The surface that the binder covers on its target, a bacterial glutathione-dependent peroxiredoxin, is mostly polar. Loops with exposed backbone lie beside acidic and basic side chains, and a few small or aromatic residues edge the patch. The binder is a nanobody, which reaches this surface with three loops, CDR1 to CDR3, and part of its framework.

Structures and outcomes here are computed, not measured: a structure prediction model's score for the interface decides how each edit is judged to affect binding.

Target sequence: MTIVVGSRLPNAPILRVTNSEIETVDLNDVFAGRRVAIFGMPGAFTSTCSRAHLPNIIGQKEQLMDAGLDEVAILTVNDSFVLRAWGRASGAYEAGLTMLGDAGSTFTKAVGLSFTVPATGFYDRSQRYALVVNDGVVEHFLLEETRSEITTSSADALLKALG

Starting nanobody: QVQLVESGGGLVQAGGSLRLSCAASGFTVSGQRMAWYRQAPGKEREWVAAIKGPRGLTRYADSVKGRFTISRDNAKNTVYLQMNSLKPEDTAVYYCNVDIKYGGGPNKNYWGQGTQVTVSA

Co-folded model of the target and the binder:
């Protein structure tokens, strides 16, 4: 069942990957009391994610924080080594973004937003979306209809939704 | 360097009021997200209220809306929690929390030692 506004985030182990540490967390614990944007996307270093989606989020990070968010997070179905390399190479760490690895796709499957394309080696990858959660409860959910478009899930679209 | 010192807890009868203070050092409260959390015996710590940014935007947990007010005094570098119409269910250790910006990942958060609030029937 796909996640909807008013849903609580599922309890699933997620890797929080910083420049220096890798920590297994539950998002309901670490986002308690926080208003957080979570941007899900197909994978680190992939074309649309690296050339369009993540740069758009980086460029708008300050505006998102000014709109009332306490944290902006990126979520992909990747191991921590790939994700850390991407956080360094993309400027995401420099911008202060939280990098989340749903390495087993447990969270992504629980929210109903996984997809698989064997021909490209994509198994249980995250669809492209933006969520805003407040104390673990979804306030906004913006989902792309295609994997290659950055329209409804962009930082600009989220800023408009936040008011 | 970052320090948070809570005070103002105590024993109070139901329906009464208390004001908690969180004196901060090592950073300026006006630029940060400051929050109050509480933990009752045998329960997980839960969020109570937050104040954020230069404009002082506030948010409250549903269980305390209309009864509790978070505020700050930037000149004293102190955050307050005014607690009115207290109920026995509000009995807990109350903690002050701040998120400090760090490069290379999410903000680091810091906690005070806590102050006990006990509400008698």

Numbering runs sequentially along each chain. At the start, the binder's Arg33 in CDR1 forms a salt bridge with the target's Asp70 and a hydrogen bond to the backbone of the target's Gly33. In CDR2, binder Lys52 and Arg59 also form salt bridges with target Asp70. In CDR3, binder Asp99 pairs with target Arg34, while binder Pro106 rests against target Thr18 and Thr98. Framework residues Tyr37 and Trp47 of the binder cover target Ala32, Gly33 and Asp135.

Each trial edits the incumbent, the best-scoring design so far. Try to guess each outcome before reading on.

## Trial 1: binder positions 58 and 104

The edit is Thr58→Ile/Gly104→Leu. Thr58, in CDR2, has no lasting contact with the target; Gly104, in CDR3, only grazes target Asn19 and Tyr93. The variant is a far poorer predicted binder, and the incumbent stays. The model finds no placement it trusts, so the new contacts cannot be read. The old contacts don't explain so large a drop, and the two changes are not separated.

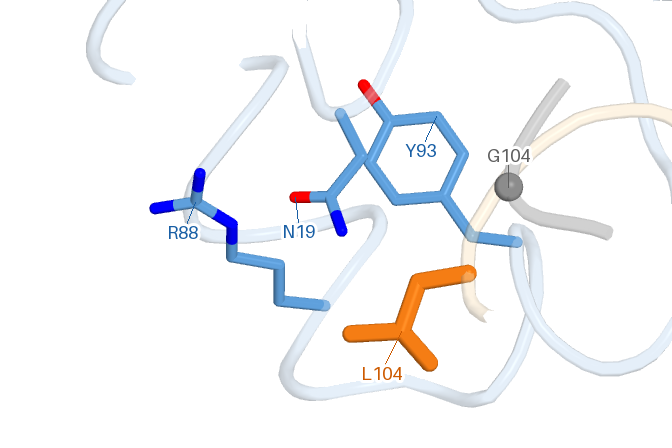
Gly104→Leu near the target's Asn19, Arg88 and Tyr93, with the old side chain in gray, the new one in orange and the target's residues in blue. The close-ups each come from a single predicted structure, whose polar contacts are dashed; the text follows the consensus of the predictions, so the two can differ.

## Trial 2: binder positions 52 and 59

Lys52→Met/Arg59→Ser alters two basic CDR2 residues. Lys52 hydrogen-bonds to the backbone of target Met65 and Leu69 and forms a salt bridge with target Asp70. Arg59 shares that salt-bridge partner and also hydrogen-bonds to target Asn134 and to the backbone of target Gly33. By the score the variant is far inferior, so the incumbent is kept. No reliable pose emerges. A likely reason is that neither Met nor Ser carries the positive charge that answers Asp70.

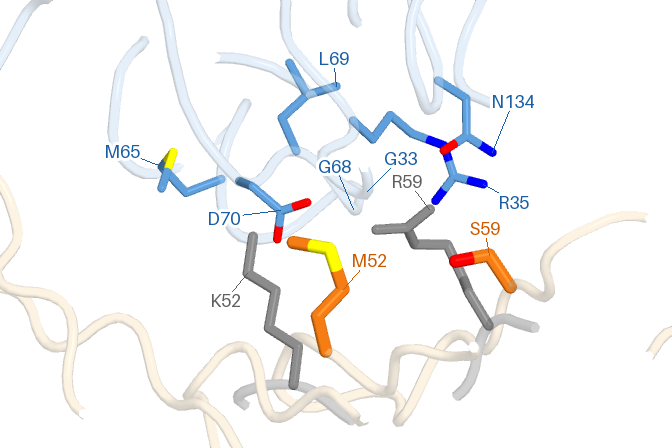
Lys52→Met and Arg59→Ser among the target's Gly33, Arg35, Met65, Gly68, Leu69, Asp70 and Asn134.

## Trial 3: binder positions 57, 104 and 105

Here the edit is Leu57→Ile/Gly104→Leu/Gly105→Asn. Leu57, in CDR2, makes no steady contact. The two CDR3 glycines make only light ones: Gly104 with target Asn19 and Tyr93, Gly105 with target Tyr93, Gly96 and Leu97. Again the result is a far poorer predicted binder, and the incumbent remains. The variant's position on the target is too uncertain to interpret. Nothing in the old contacts says which of the three changes matters.

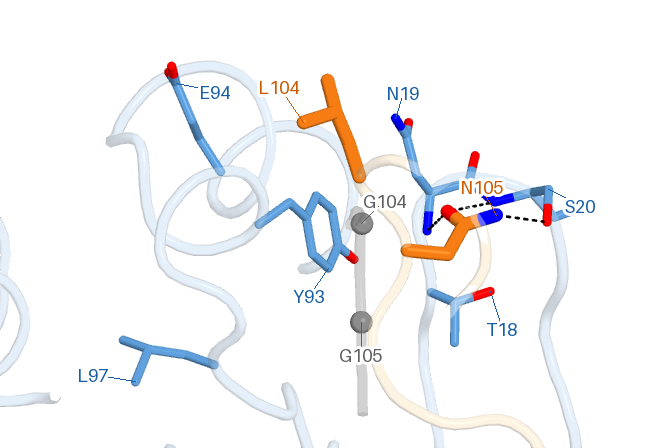
Gly104→Leu and Gly105→Asn beside the target's Thr18, Asn19, Ser20, Tyr93, Glu94 and Leu97.

## Trial 4: binder positions 33 and 99

Arg33→Lys/Asp99→Trp touches two charged anchors. Arg33 pairs with target Asp70 and hydrogen-bonds to the backbone of target Gly33, despite lying near the like-charged target Arg34. Asp99 forms a salt bridge with that same Arg34. The variant is far inferior by the score and is not carried forward. Its pose is not dependable. Lys keeps the positive charge at position 33, whereas Trp removes the negative charge facing Arg34, which may be the heavier loss, though the pair is not separated.

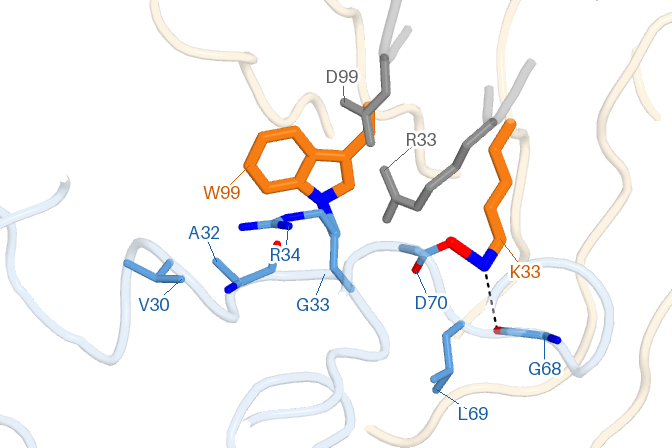
Arg33→Lys and Asp99→Trp near the target's Val30, Ala32, Gly33, Arg34, Gly68, Leu69 and Asp70.

## Trial 5: binder positions 55 and 104

The edit is Arg55→Leu/Gly104→Pro. Arg55, in CDR2, has no steady partner on the target, and Gly104 still has only its slight contacts with target Asn19 and Tyr93. The outcome is a far poorer predicted binder; the incumbent is unchanged. The model cannot place the variant with confidence. With so little contact at either position beforehand, the interface offers no clear reason.

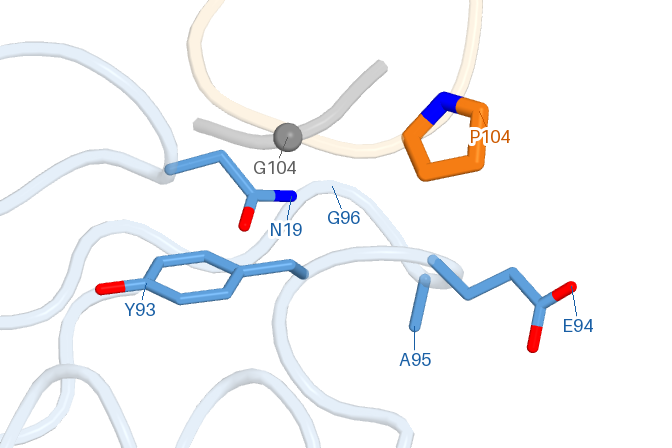
Gly104→Pro, laid onto the earlier design's pose, near the target's Asn19, Tyr93, Glu94, Ala95 and Gly96.

## Trial 6: binder positions 55, 104 and 109

Arg55→Lys/Gly104→Leu/Asn109→Gln combines a like-charged swap in CDR2 with two CDR3 changes. Arg55 makes no steady contact, Gly104 grazes target Asn19 and Tyr93, and Asn109 lightly meets target Arg34. This variant is a better predicted binder and becomes the incumbent, carrying all three edits forward. Leu104 now lies against target Tyr93 and Glu94, while Lys55 and Gln109 behave like the residues they replace. Binder Pro106 loses its contact with target Thr18. The larger side chain at 104 may help by covering more surface, but the gain belongs to the trio.

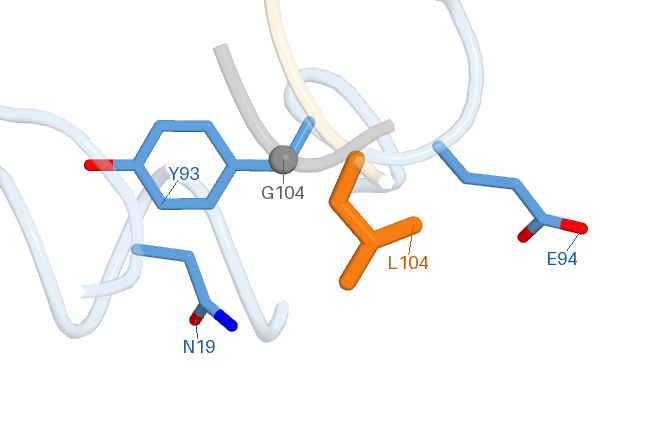
Gly104→Leu beside the target's Asn19, Tyr93 and Glu94.

## Trial 7: binder positions 99 and 104

The edit is Asp99→Thr/Leu104→Tyr. Asp99 holds its salt bridge with target Arg34, and the newly acquired Leu104 rests on target Tyr93 and Glu94. The score makes this variant far inferior, leaving the incumbent in place. No trustworthy set of contacts replaces the old one. Thr is polar but uncharged, so the lost pairing with Arg34 is a plausible cause; the effect of Tyr104 is not isolated.

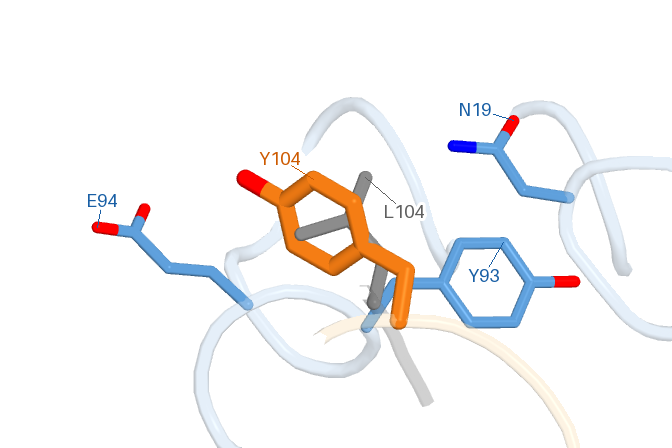
Leu104→Tyr near the target's Asn19, Tyr93 and Glu94.

## Trial 8: binder positions 59 and 105

Arg59→Phe/Gly105→Ile puts two hydrophobic side chains into the interface. Arg59 bonds with target Asp70, Asn134 and the backbone of target Gly33; Gly105 now shares a backbone-to-backbone hydrogen bond with target Tyr93. A far poorer predicted binder results, and the incumbent holds. The predicted pose is unreliable. Phe cannot replace Arg's charge beside Asp70, which probably contributes.

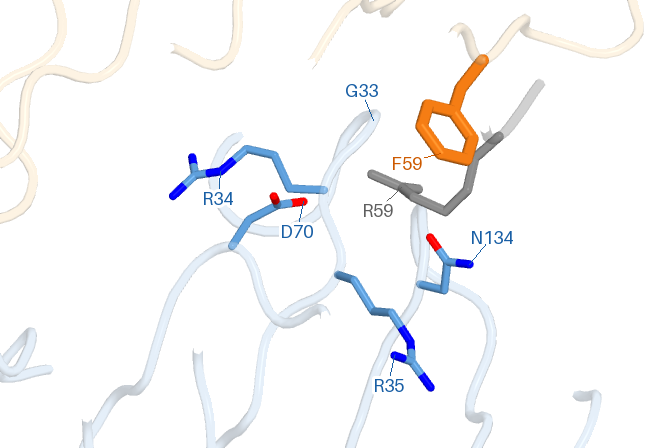
Arg59→Phe near the target's Gly33, Arg34, Arg35, Asp70 and Asn134.

## Trial 9: binder positions 99 and 106

Asp99→Trp/Pro106→Leu edits both ends of the CDR3 contact. Asp99 pairs with target Arg34, and Pro106 sits against target Thr98. By the score, the variant is far inferior to the incumbent, which stays. The model does not commit to a binding position. The missing negative charge opposite Arg34 is again a reasonable suspect, while the part played by Leu106 remains unknown.

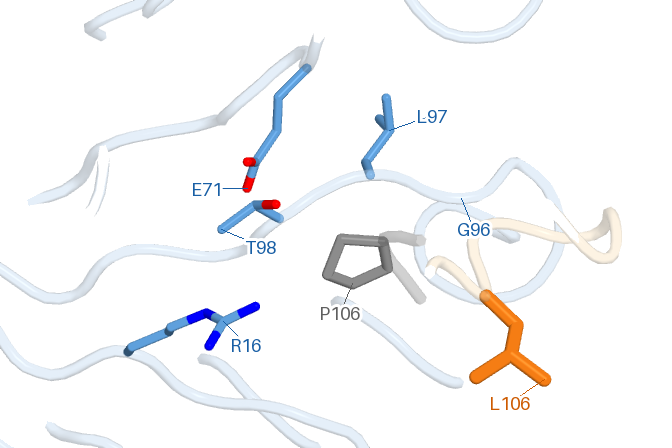
Pro106→Leu, laid onto the earlier design's pose, near the target's Arg16, Glu71, Gly96, Leu97 and Thr98.

## Trial 10: binder positions 33 and 105

The edit is Arg33→Tyr/Gly105→Leu. Arg33 still forms its salt bridge with target Asp70 and its hydrogen bond to the backbone of target Gly33, and Gly105 keeps its backbone link to target Tyr93. The variant is a far poorer predicted binder, so neither change is adopted. Its contacts cannot be assigned with confidence. Tyr is polar and aromatic but lacks the positive charge suited to Asp70, a likely part of the loss.

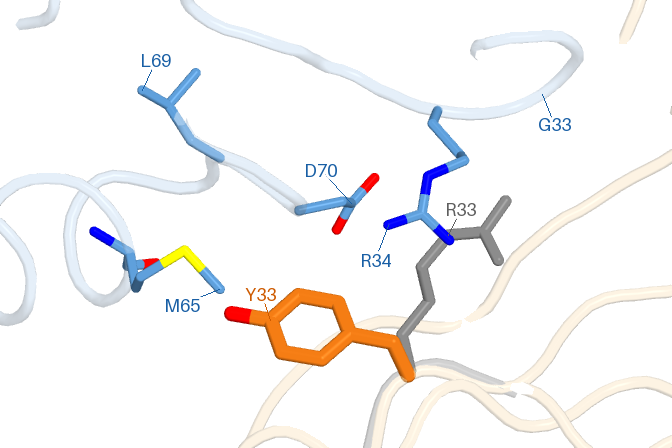
Arg33→Tyr, laid onto the earlier design's pose, near the target's Gly33, Arg34, Met65, Leu69 and Asp70.

## Trial 11: binder positions 33, 99 and 109

Arg33→Asn/Asp99→Glu/Gln109→Ser changes three polar residues at once. Arg33 and Asp99 form salt bridges with target Asp70 and Arg34 respectively; Gln109 has only a light contact with Arg34. The result is far inferior by the score, and the incumbent survives. The pose is again uncertain. Glu preserves the negative charge, but Asn gives up the positive one, so the weakened match to Asp70 is the simpler inference.

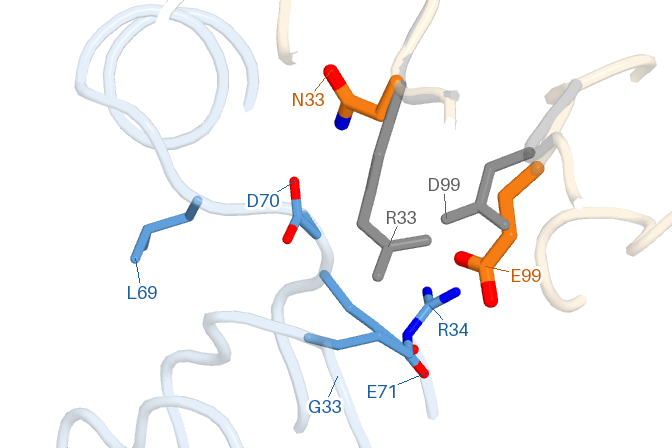
Arg33→Asn and Asp99→Glu, laid onto the earlier design's pose, near the target's Gly33, Arg34, Leu69, Asp70 and Glu71.

## Trial 12: binder positions 105 and 106

The edit is Gly105→Asn/Pro106→Tyr. Gly105 has its backbone hydrogen bond with target Tyr93, and Pro106 lies against target Thr98. This is a far poorer predicted binder, and the incumbent is retained. Neither new residue keeps a steady contact. Elsewhere, binder Lys52 gains contact with target Asp70, but binder Lys101 comes near the like-charged target Lys61. The larger Tyr may fit poorly where Pro sat, although the two edits are not separated.

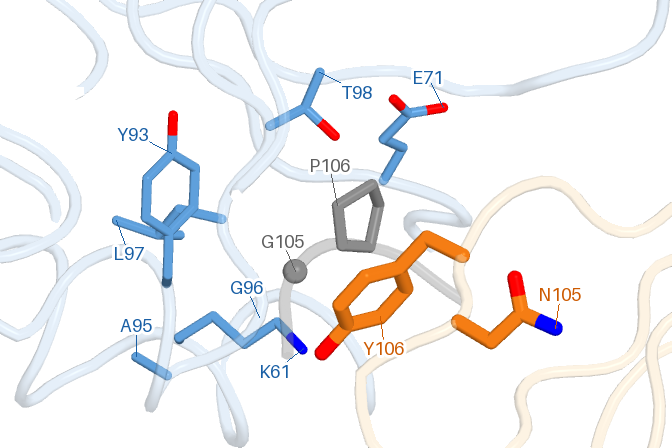
Gly105→Asn and Pro106→Tyr near the target's Lys61, Glu71, Tyr93, Ala95, Gly96, Leu97 and Thr98.

## Trial 13: binder positions 33 and 52

Arg33→Phe/Lys52→Arg pairs a loss of charge with a swap that keeps it. Both old residues form salt bridges with target Asp70; Arg33 also hydrogen-bonds to the backbone of target Gly33, and Lys52 to that of target Leu69. The variant is far inferior by the score, and the incumbent remains. Its placement is not reliable enough to read. Phe's lack of charge is a likely contributor, but Arg52 is not cleared.

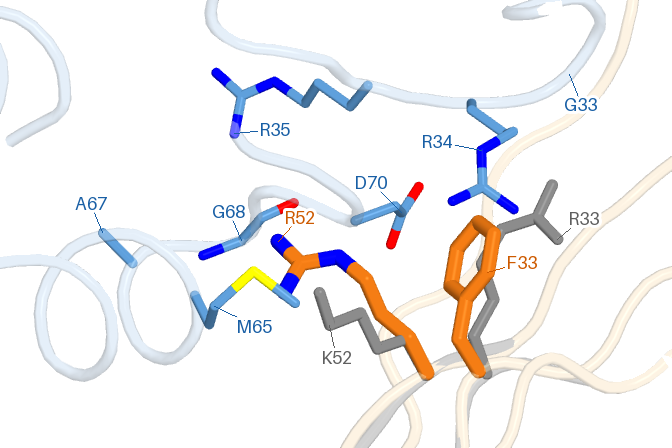
Arg33→Phe and Lys52→Arg, laid onto the earlier design's pose, near the target's Gly33, Arg34, Arg35, Met65, Ala67, Gly68 and Asp70.

## Trial 14: binder positions 103 and 105

Gly103→His/Gly105→Asn adds two side chains to CDR3. Gly103 has no steady contact, while Gly105 has its backbone link to target Tyr93. The variant is superior by the score and becomes the incumbent, with both edits carried forward. Asn105 keeps that link, touches target Asn19 and hydrogen-bonds to the backbone of target Asn19 and Ser20. The backbone of binder Leu104 also bonds to Asn19, though Leu104 leaves Tyr93; binder Pro106 regains target Thr18. A polar side chain at 105 plausibly suits this polar stretch. His103 still touches nothing steadily, and its share is unknown.

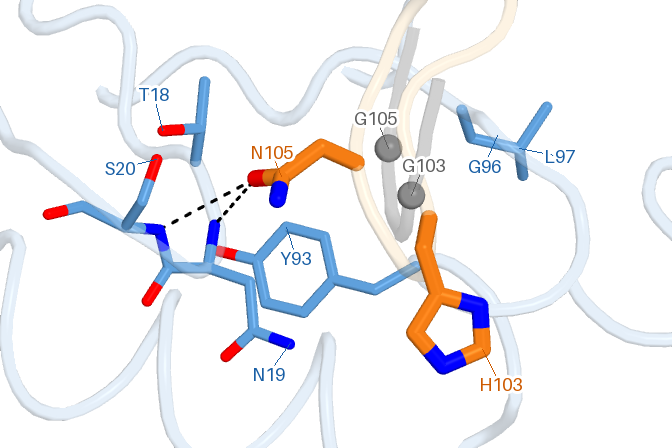
Gly103→His and Gly105→Asn near the target's Thr18, Asn19, Ser20, Tyr93, Gly96 and Leu97.

## Trial 15: binder positions 104 and 105

The edit is Leu104→Tyr/Asn105→Val. Leu104 bonds through its backbone to target Asn19 and rests on target Glu94; Asn105 has the polar contacts just described. The outcome is a far poorer predicted binder, so the incumbent keeps Leu104 and Asn105. Tyr104 still meets Glu94, but its backbone bond is gone. Val105 only lightly meets target Tyr93 and Gly96, and binder Lys52 loses contact with target Gly68. Val's side chain cannot hydrogen-bond, which probably accounts for some of the drop.

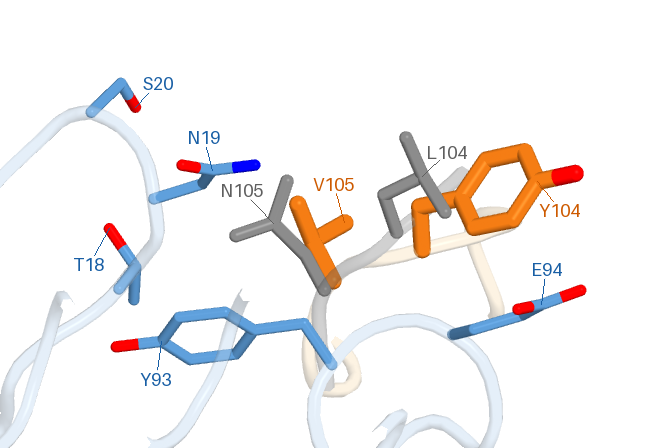
Leu104→Tyr and Asn105→Val near the target's Thr18, Asn19, Ser20, Tyr93 and Glu94.

## Trial 16: binder positions 29 and 104

Val29→Phe/Leu104→Asn changes one residue in CDR1 and one in CDR3. Val29 has no steady target contact; Leu104 has its backbone bond to target Asn19 and its contact with target Glu94. The variant is a better predicted binder and replaces the incumbent, keeping both edits. Asn104 retains the backbone bond but not the Glu94 contact, Phe29 touches nothing steadily, and binder Lys52 again loses target Gly68. These contacts do not explain the gain.

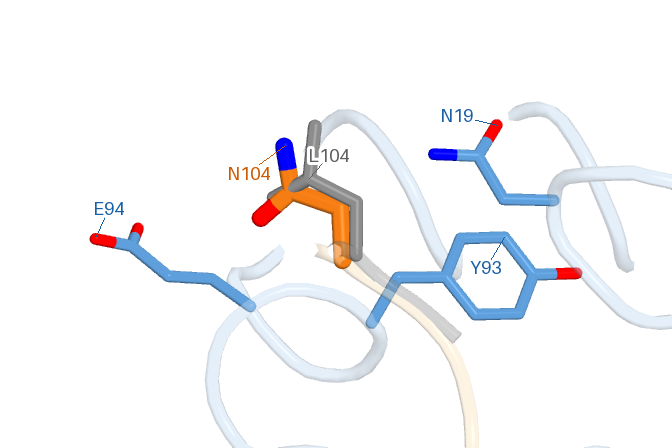
Leu104→Asn near the target's Asn19, Tyr93 and Glu94.

## What this target wants from a binder

The last incumbent is the overall best, and a far better predicted binder than the start. It carries Val29→Phe, Arg55→Lys, Gly103→His, Gly104→Asn, Gly105→Asn and Asn109→Gln.

Final nanobody: QVQLVESGGGLVQAGGSLRLSCAASGFTFSGQRMAWYRQAPGKEREWVAAIKGPKGLTRYADSVKGRFTISRDNAKNTVYLQMNSLKPEDTAVYYCNVDIKYHNNPNKQYWGQGTQVTVSA

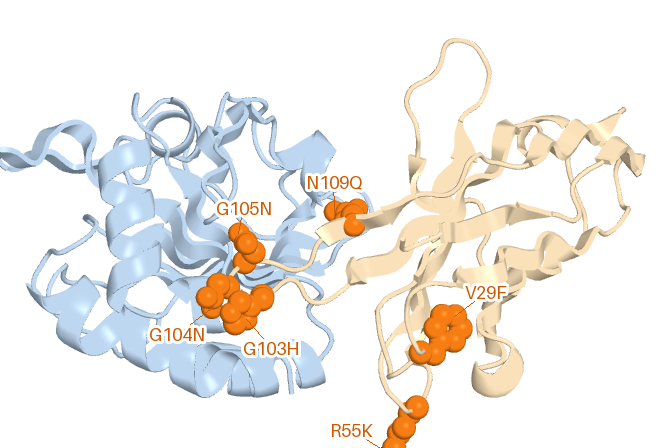
The whole final complex, with the target in pale blue, the binder in pale orange and the side chains that differ from the start as orange spheres.

The predictions favor keeping positive charge at binder positions 33, 52 and 59, around target Asp70, and negative charge at binder position 99, facing target Arg34. Every variant that changes any of these four is far poorer. Charge alone may not suffice, since variants with Lys33, Arg52 or Glu99 also fail, but each has another edit alongside.

At binder position 105, the predictions favor Asn, whose polar side chain reaches target Asn19 and Ser20. It succeeds with His103 and Pro106 present, yet fails in two other combinations. Ile, Leu and Val there all accompany large losses, so hydrophobic replacements look unwise. Position 104 is more tolerant: Leu appears in both failed and improved designs, and Asn in the best, while Pro and Tyr appear only in failures. Pro106, beside target Thr18 and Thr98, is best left alone, as both variants that replace it score far worse.

Changes away from direct contact, such as Phe29, Lys55 and His103, ride along with gains but are never tested alone. They are compatible with a better prediction, not proven causes of it.